# Nanobody design against L-ectoine synthase

The target was bacterial L-ectoine synthase: MIVRYAEQEVNGPNYSTFETGTSLRLLTRVDGVGFSFHDTHLLANSTLNLWYKNHIEANYIIEGEGELENLETGEVFPVRPGFMYTLDKNDRHQMRTTTAMRIICVFTPALVGSEKHDQDGSYPLL

The starting nanobody, numbered sequentially along its chain, was: QVQLQESGGGLVQAGGSLRLSCAASGSILSNAAMGWYRQAPGKQREFVAISIIVSILYAGSVKGRFTISRDNAKNTVYLQMNSLEPEDTAVYYCNVAQQNKKYWGQGTQVTVSA

Predicted complex (target, then binder):
Amino acid sequence: MIVRYAEQEVNGPNYSTFETGTSLRLLTRVDGVGFSFHDTHLLANSTLNLWYKNHIEANYIIEGEGELENLETGEVFPVRPGFMYTLDKNDRHQMRTTTAMRIICVFTPALVGSEKHDQDGSYPLL
Amino acid sequence: QVQLQESGGGLVQAGGSLRLSCAASGSILSNAAMGWYRQAPGKQREFVAISIIVSILYAGSVKGRFTISRDNAKNTVYLQMNSLEPEDTAVYYCNVAQQNKKYWGQGTQVTVSA
Repeated sequence: MIVRYAEQEVNGPNYSTFETGTSLRLLTRVDGVGFSFHDTHLLANSTLNLWYKNHIEANYIIEGEGELENLETGEVFPVRPGFMYTLDKNDRHQMRTTTAMRIICVFTPALVGSEKHDQDGSYPLL
Repeated sequence: QVQLQESGGGLVQAGGSLRLSCAASGSILSNAAMGWYRQAPGKQREFVAISIIVSILYAGSVKGRFTISRDNAKNTVYLQMNSLEPEDTAVYYCNVAQQNKKYWGQGTQVTVSA
């Protein structure tokens, strides 16, 4: 059994900040469970271009509103609490936040915890 | 580089109120985590409240009595403390986490007399 409190982890090595938000990585590769688990916050009025070439990511919206666009098909989805989306085919996509947003994210294979998005919006395999 | 200075501590009778302020010098990002911790004599530093963009979390012992707020224009975080109890007596520390770095203030003493 692995248990963590977000407020304890914010001062630890698994809290990462980036221009448009934060990632609190509550499970990482060293935990040995086959996936990583992230509590992610995004700033309002942000645009993120993302393409996970090396991972599958499942996302569940806890709070906030915006739009998700599949950049390969042009399809646009409203984003709101209770919305889930999974990037199962290395889908190139854009997240556009209207309000600040909180997202639970799951990656497989697991992240180490130090990764940052590259120019394509991917995490490298480490 | 960030420097933090707390203010607003003091002596108060049980049931009273205090408002703590934490002024930050240097660059504070809008995505910074900002919060309050406290340490009573002989105890470990414990979590009080934290603000992370949309998320606000409180320790169970202070929920409903304490309110964290943030003024980004002034680079300041506040802790409104109502219905104070003797168990709230501690040194209160401001904390900022950003860019994989953690910053702490020097603390402000809060003493709640019975």

All structures and binding effects described here were predicted by computation, and none were measured.

## CDR1 and other contact sites

The first variant, S30R, left computed binding about the same. In CDR1, the binder's Ser30 rested against the target's Leu43, and arginine did likewise without finding a partner for its charge. The starting sequence remained the best design so far.

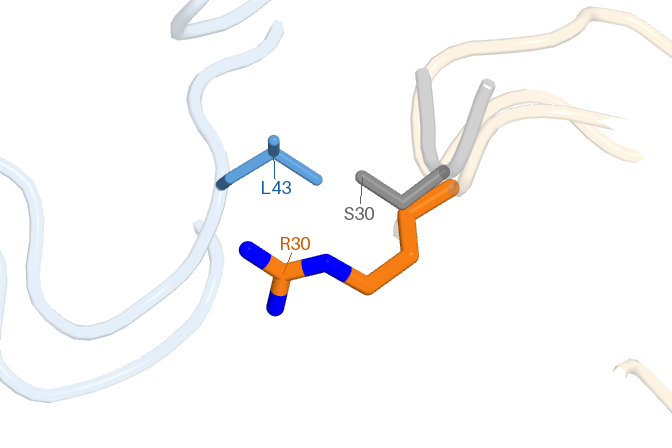
S30R beside the target's Leu43, with the old side chain in gray, the new one in orange and target residues in blue. Only one of the repeated predictions is pictured each time, with dashes for its possible hydrogen bonds; the text goes by what most predictions agree on, which may be fewer bonds.

Combining S30Y, A33L and S55N had a strongly negative predicted effect. The binder's Ala33 had lain against the target's Tyr15, and Ser55 in CDR2 had hydrogen-bonded to the target's His41. Larger side chains may have crowded these sites, but the model could not place this variant reliably, so the cause stayed open.

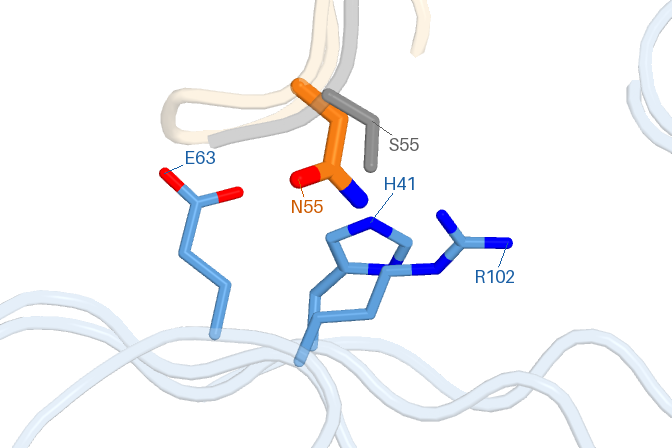
S55N near the target's His41, Glu63 and Arg102, with the variant laid onto the earlier design's pose.

N31T made no appreciable difference to the score and was not kept. The binder's Asn31 had hydrogen-bonded to the target backbone at Phe18 and Gly21. Threonine retained the Phe18 bond and the packing against Gly21 and Leu43, suggesting that the Gly21 bond was dispensable.

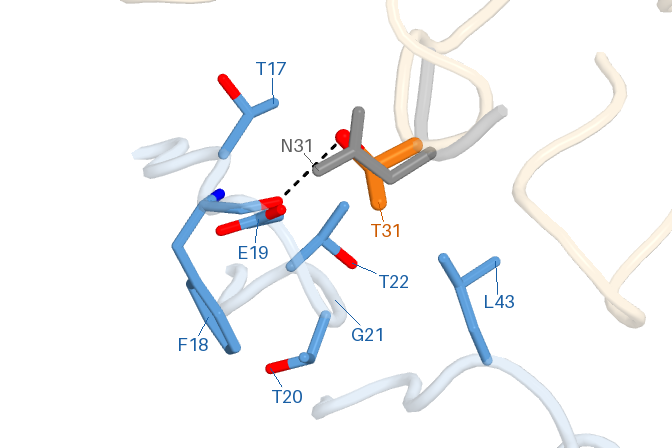
N31T beside the target's Thr17 to Thr22 and Leu43.

With N31T, L57Y and Q98T together, computed binding went up, and this variant became the best design so far. In CDR2, Leu57 had only grazed the target's helical Ala6 and Glu7, whereas the broader tyrosine ring settled against both. The binder's Thr31 added contact with the target's Thr20, while Thr98 in CDR3 stayed peripheral. Since N31T alone had been neutral, Tyr57 was a plausible source of the gain, though it was not isolated here.

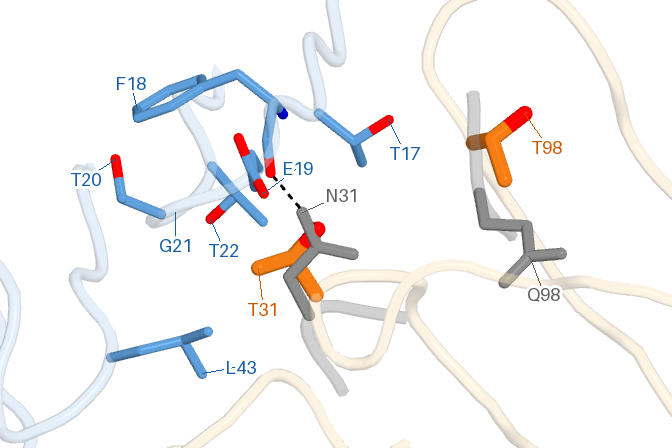
N31T and Q98T, shown with the target's Thr17 to Thr22 and Leu43.

## CDR2 and CDR3, from Asn11 to the strands

A variant carrying V54P, N95A and K102M was less likely to bind, by the model, and was set aside. In CDR3, alanine lost Asn95's hydrogen bond to the target's Asn11, and methionine lost Lys102's bonds to the target backbone at Val10 and Gly12. In CDR2, proline traded contact with the target's Glu63 for His41 and Met101. The missing polar contacts may have outweighed that new packing.

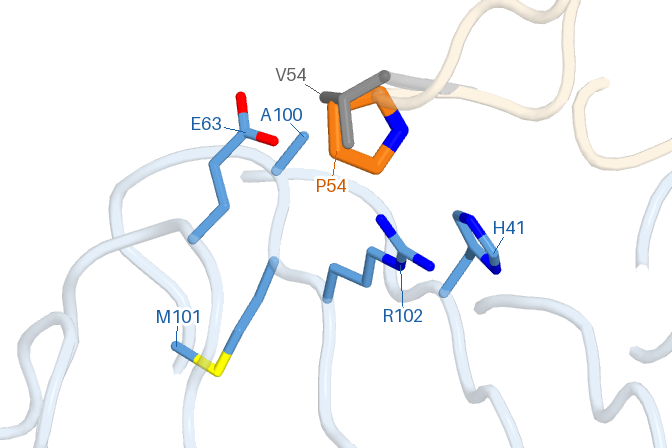
V54P among the target's His41, Glu63, Ala100, Met101 and Arg102.

Pairing S55N with N95A sent computed binding sharply down, and no dependable pose emerged. The pair removed binder side chains that had hydrogen-bonded to the target's His41 and Asn11, respectively. Both variants containing S55N had now lacked a clear pose, which cast suspicion on that replacement without proving it responsible.

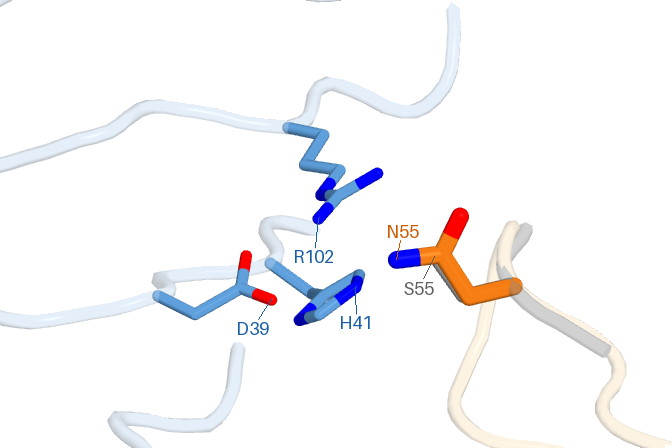
S55N near the target's Asp39, His41 and Arg102.

V54T, N95S and T98R gave a variant far inferior by the score. The binder's Thr54 hydrogen-bonded to the target's Glu63, and Arg98 leaned on the target's Thr17. However, serine at 95, probably too short, made no lasting contact with the target's Asn11, and the binder's Lys102 lost its backbone partners. New contacts elsewhere apparently did not compensate.

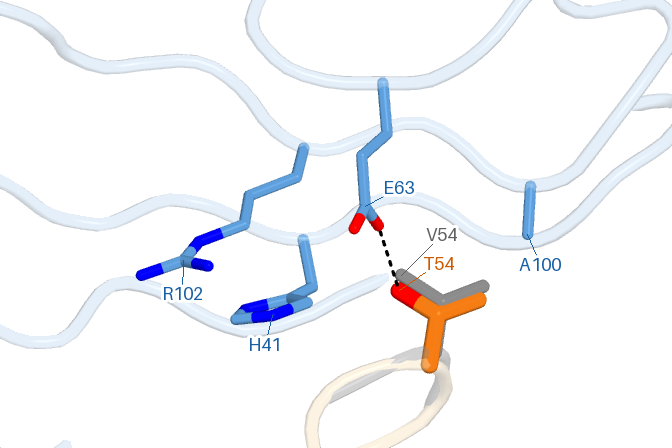
V54T beside the target's His41, Glu63, Ala100 and Arg102.

The predicted effect of Q99D with K101D was positive, making this the best design so far. In CDR3, Gln99 had lain along the target's Tyr15 and Ser16, with its backbone bonded to Thr17. Aspartate kept that backbone bond, added hydrogen bonding to Thr17 and formed a salt bridge with the target's Lys116. A short acidic side chain seemed well matched to this strand and the nearby positive charge. Binder position 101 had no stable contact before or after, although a contribution from its charge could not be excluded.

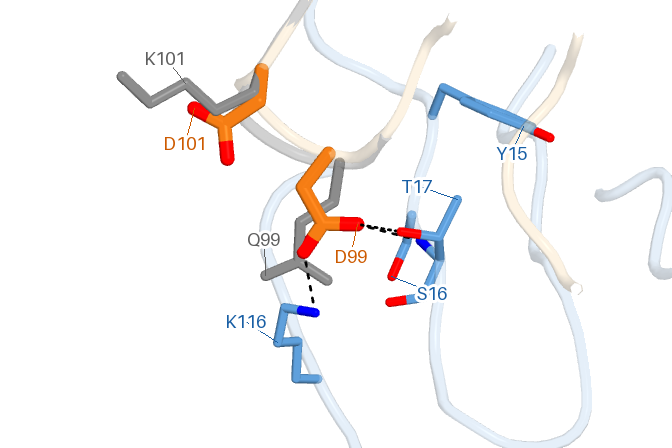
Q99D and K101D, shown with the target's Tyr15, Ser16, Thr17 and Lys116.

After T31L and Y57Q, computed binding fell steeply. Leucine, which has no polar side-chain group, lost Thr31's hydrogen bond to the target's Phe18 backbone and its contact with Thr20. Glutamine only brushed the target's Ala6 and Glu7, where the tyrosine ring had rested. Either change could have contributed.

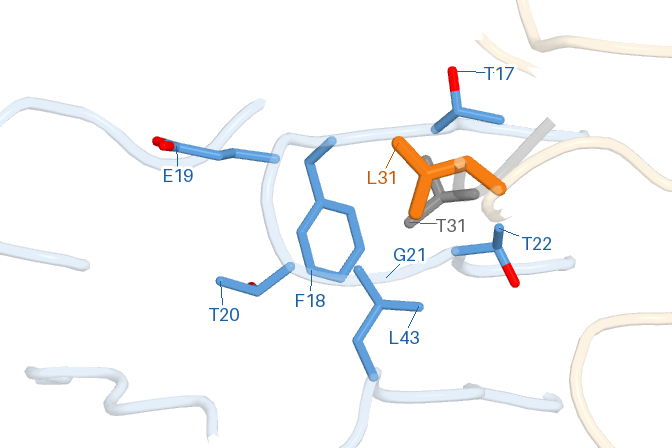
T31L beside the target's Thr17 to Thr22 and Leu43.

The combination of I50D, S55T and D99Y was much less likely to bind, by the model, which found no convincing placement for it. The replacements put a charge where the binder's Ile50 had met the target's hydrophobic Val10, added a branch beside the target's His41 and removed the acid that paired with its Lys116. Each was a plausible liability.

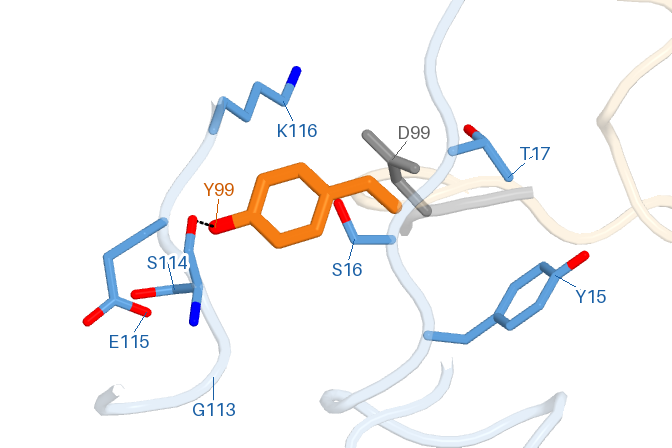
D99Y near the target's Tyr15 to Thr17 and Gly113 to Lys116.

For S30A, N95G and D99L, the predicted effect was strongly negative. The binder's Ala30 sat against the target's Leu43, but Gly95 had no side chain to offer the target's Asn11. Leu99 kept the backbone bond to the target's Thr17 and touched Lys116, yet could not form a salt bridge. The binder's Lys102 also lost its hydrogen bonds, so the decline may have reflected a broad loss of polar contacts in CDR3.

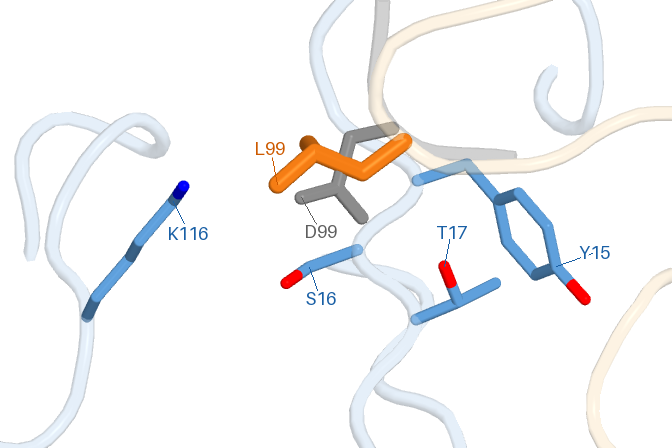
D99L beside the target's Tyr15, Ser16, Thr17 and Lys116.

## The rim near Leu43 and Thr17

S30R, now made on the design containing Asp99, again left the score essentially unchanged and was not retained. Arginine touched the target's Leu43 more fully than serine did, but that contact seemed to count for little.

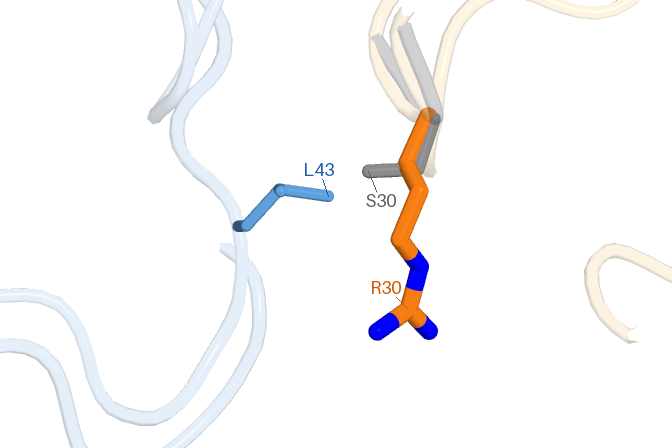
S30R next to the target's Leu43.

Making S30R together with I56K and T98I also had a neutral predicted effect. The binder's Arg30 met the target's Leu43 as before, position 56 in CDR2 stayed clear of the target, and Ile98 merely skimmed the target's Thr17. These positions appeared tolerant, and none of the replacements was carried forward.

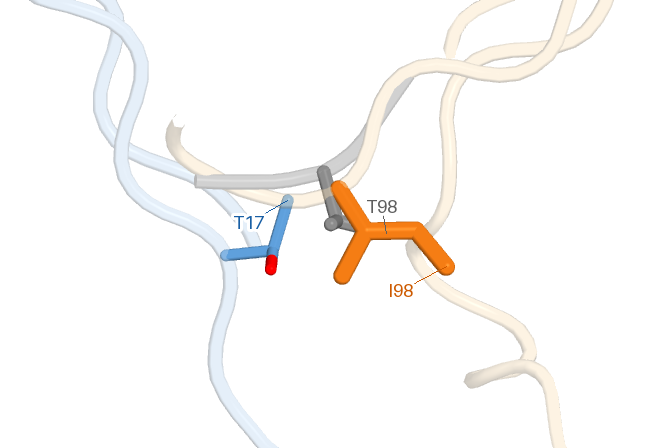
T98I near the target's Thr17.

Computed binding held roughly steady with L29I, S30T and Y57T, so the best design so far stood. In CDR1, Ile29 preserved leucine's contacts with the target's Thr17 and Phe18, and Thr30 remained marginal. Thr57 lost the packing against the target's Ala6 and Glu7, while the binder's framework Tyr37 gained a hydrogen bond to the Glu7 backbone. The contacts did not clearly explain why losing the ring was tolerated here.

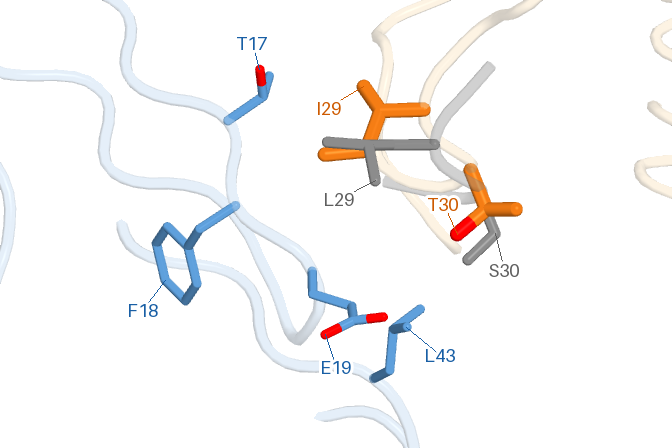
L29I and S30T beside the target's Thr17, Phe18, Glu19 and Leu43.

## CDR2 and the flanking contacts

I52R was superior by the score and became the best design so far. In CDR2, Ile52 had touched the target's Val10 and His41. Arginine extended across the target's Tyr15, Leu24 and His41, hydrogen-bonded to Thr22, His41 and the Asp39 backbone, and formed a salt bridge with Asp39. Its long stem and charged tip probably suited a site offering both nonpolar surface and an acidic partner. The binder's Ser55 let go of the target's His41, which instead bonded to the backbone of the binder's Val54.

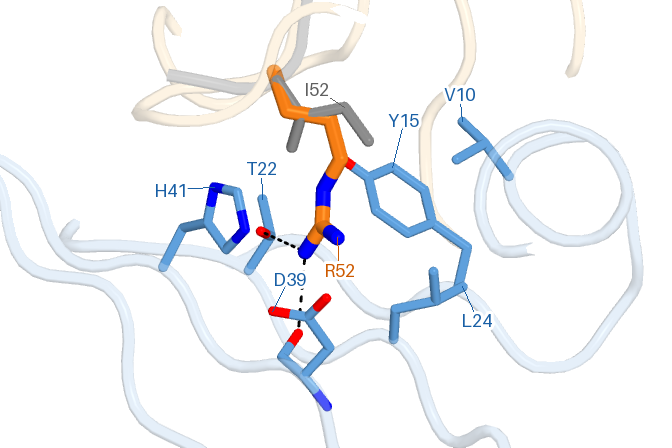
I52R among the target's Val10, Tyr15, Thr22, Leu24, Asp39 and His41.

Y57S, D99E and K102L together made binding far less likely, by the model, and left the pose uncertain. The binder gave up the ring beside the target's Ala6 and Glu7 and the amine that had bonded to the target's Val10 and Gly12 backbone. Glutamate preserved the charge at 99 with a longer reach, but its own effect could not be separated from the others.

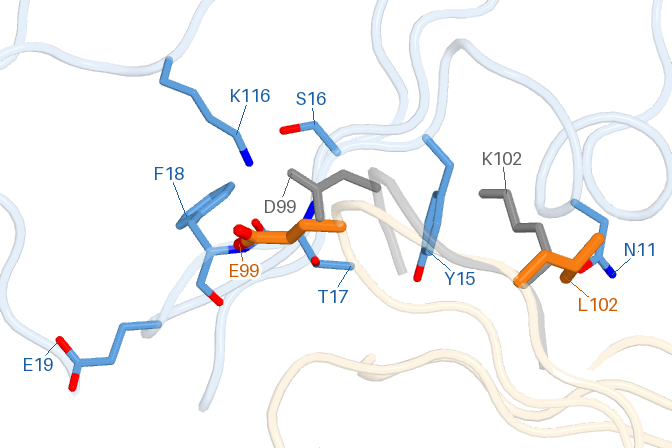
D99E and K102L near the target's Asn11, Tyr15 to Glu19 and Lys116, with the variant laid onto the earlier design's pose.

With T31K alone, computed binding went down. Lysine kept a hydrogen bond to the target's Phe18 backbone and added another at Glu19, but left Thr20 and Gly21. The binder's Leu29 also lost contact with the target's Phe18, as it had in the T31L variant. This turn in the target seemed to favor a compact polar side chain, such as threonine or asparagine.

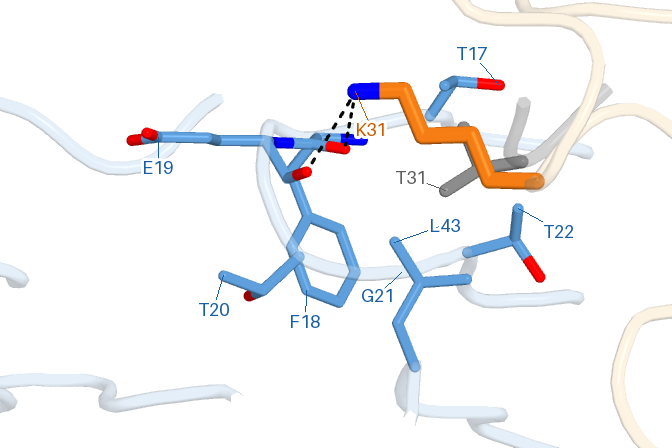
T31K beside the target's Thr17 to Thr22 and Leu43.

Y57L, which restored the starting residue, had a large negative predicted effect. Leucine lost the target's Ala6 and scarcely reached Glu7, and the binder's Arg52 lost contact with the target's Tyr15. The same Tyr37 bond to the Glu7 backbone appeared as with Y57T, evidently without compensating. This single replacement showed that tyrosine was preferred to leucine in this design, perhaps because it also steadied nearby contacts.

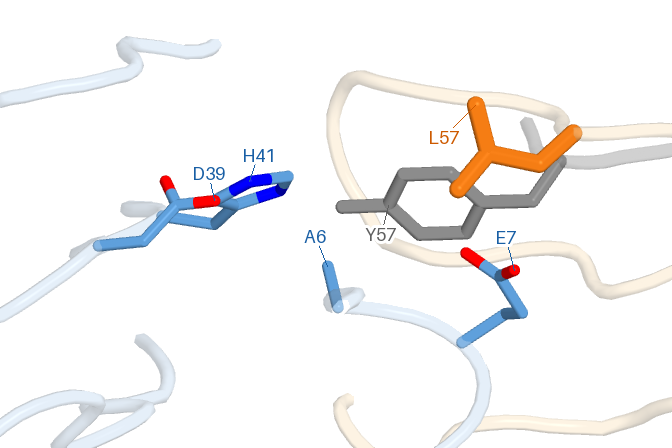
Y57L near the target's Ala6, Glu7, Asp39 and His41.

## What the target wants from a binder

The best design overall carried N31T, I52R, L57Y, Q98T, Q99D and K101D. It was far superior to the start by the score, and its interface was modelled with confidence.

Its sequence was: QVQLQESGGGLVQAGGSLRLSCAASGSILSTAAMGWYRQAPGKQREFVAISRIVSIYYAGSVKGRFTISRDNAKNTVYLQMNSLEPEDTAVYYCNVATDNDKYWGQGTQVTVSA

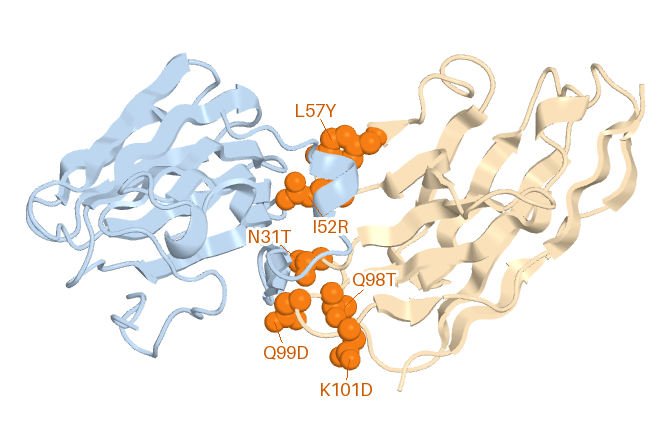
The whole final complex, with the target in pale blue, the binder in pale orange and side chains that differ from the start as orange spheres.

The predictions favored complementary charges at separate sites: the binder's Arg52 against the target's Asp39 and His41, and its Asp99 against the target's Thr17 and Lys116. They also favored tyrosine at binder position 57 over the target's Ala6 and Glu7, although one combination tolerated threonine, and a small polar residue at 31 facing the target's Phe18 backbone. Nonpolar binder residues completed the surface, with Ile50 on the target's Val10 and Ile53 and Val54 around its His41.

The predictions also leaned toward keeping the binder's Asn95 and Lys102 as polar partners for the target's Val10 to Gly12, and toward leaving Ser55 alone. Every variant that altered them fared worse, though always with other replacements present. The changes to avoid were long side chains at binder position 31, leucine at 57 and, less certainly, loss of the acid at 99. Binder positions 30, 56 and 98 offered room for variation, with little sign of a predicted gain.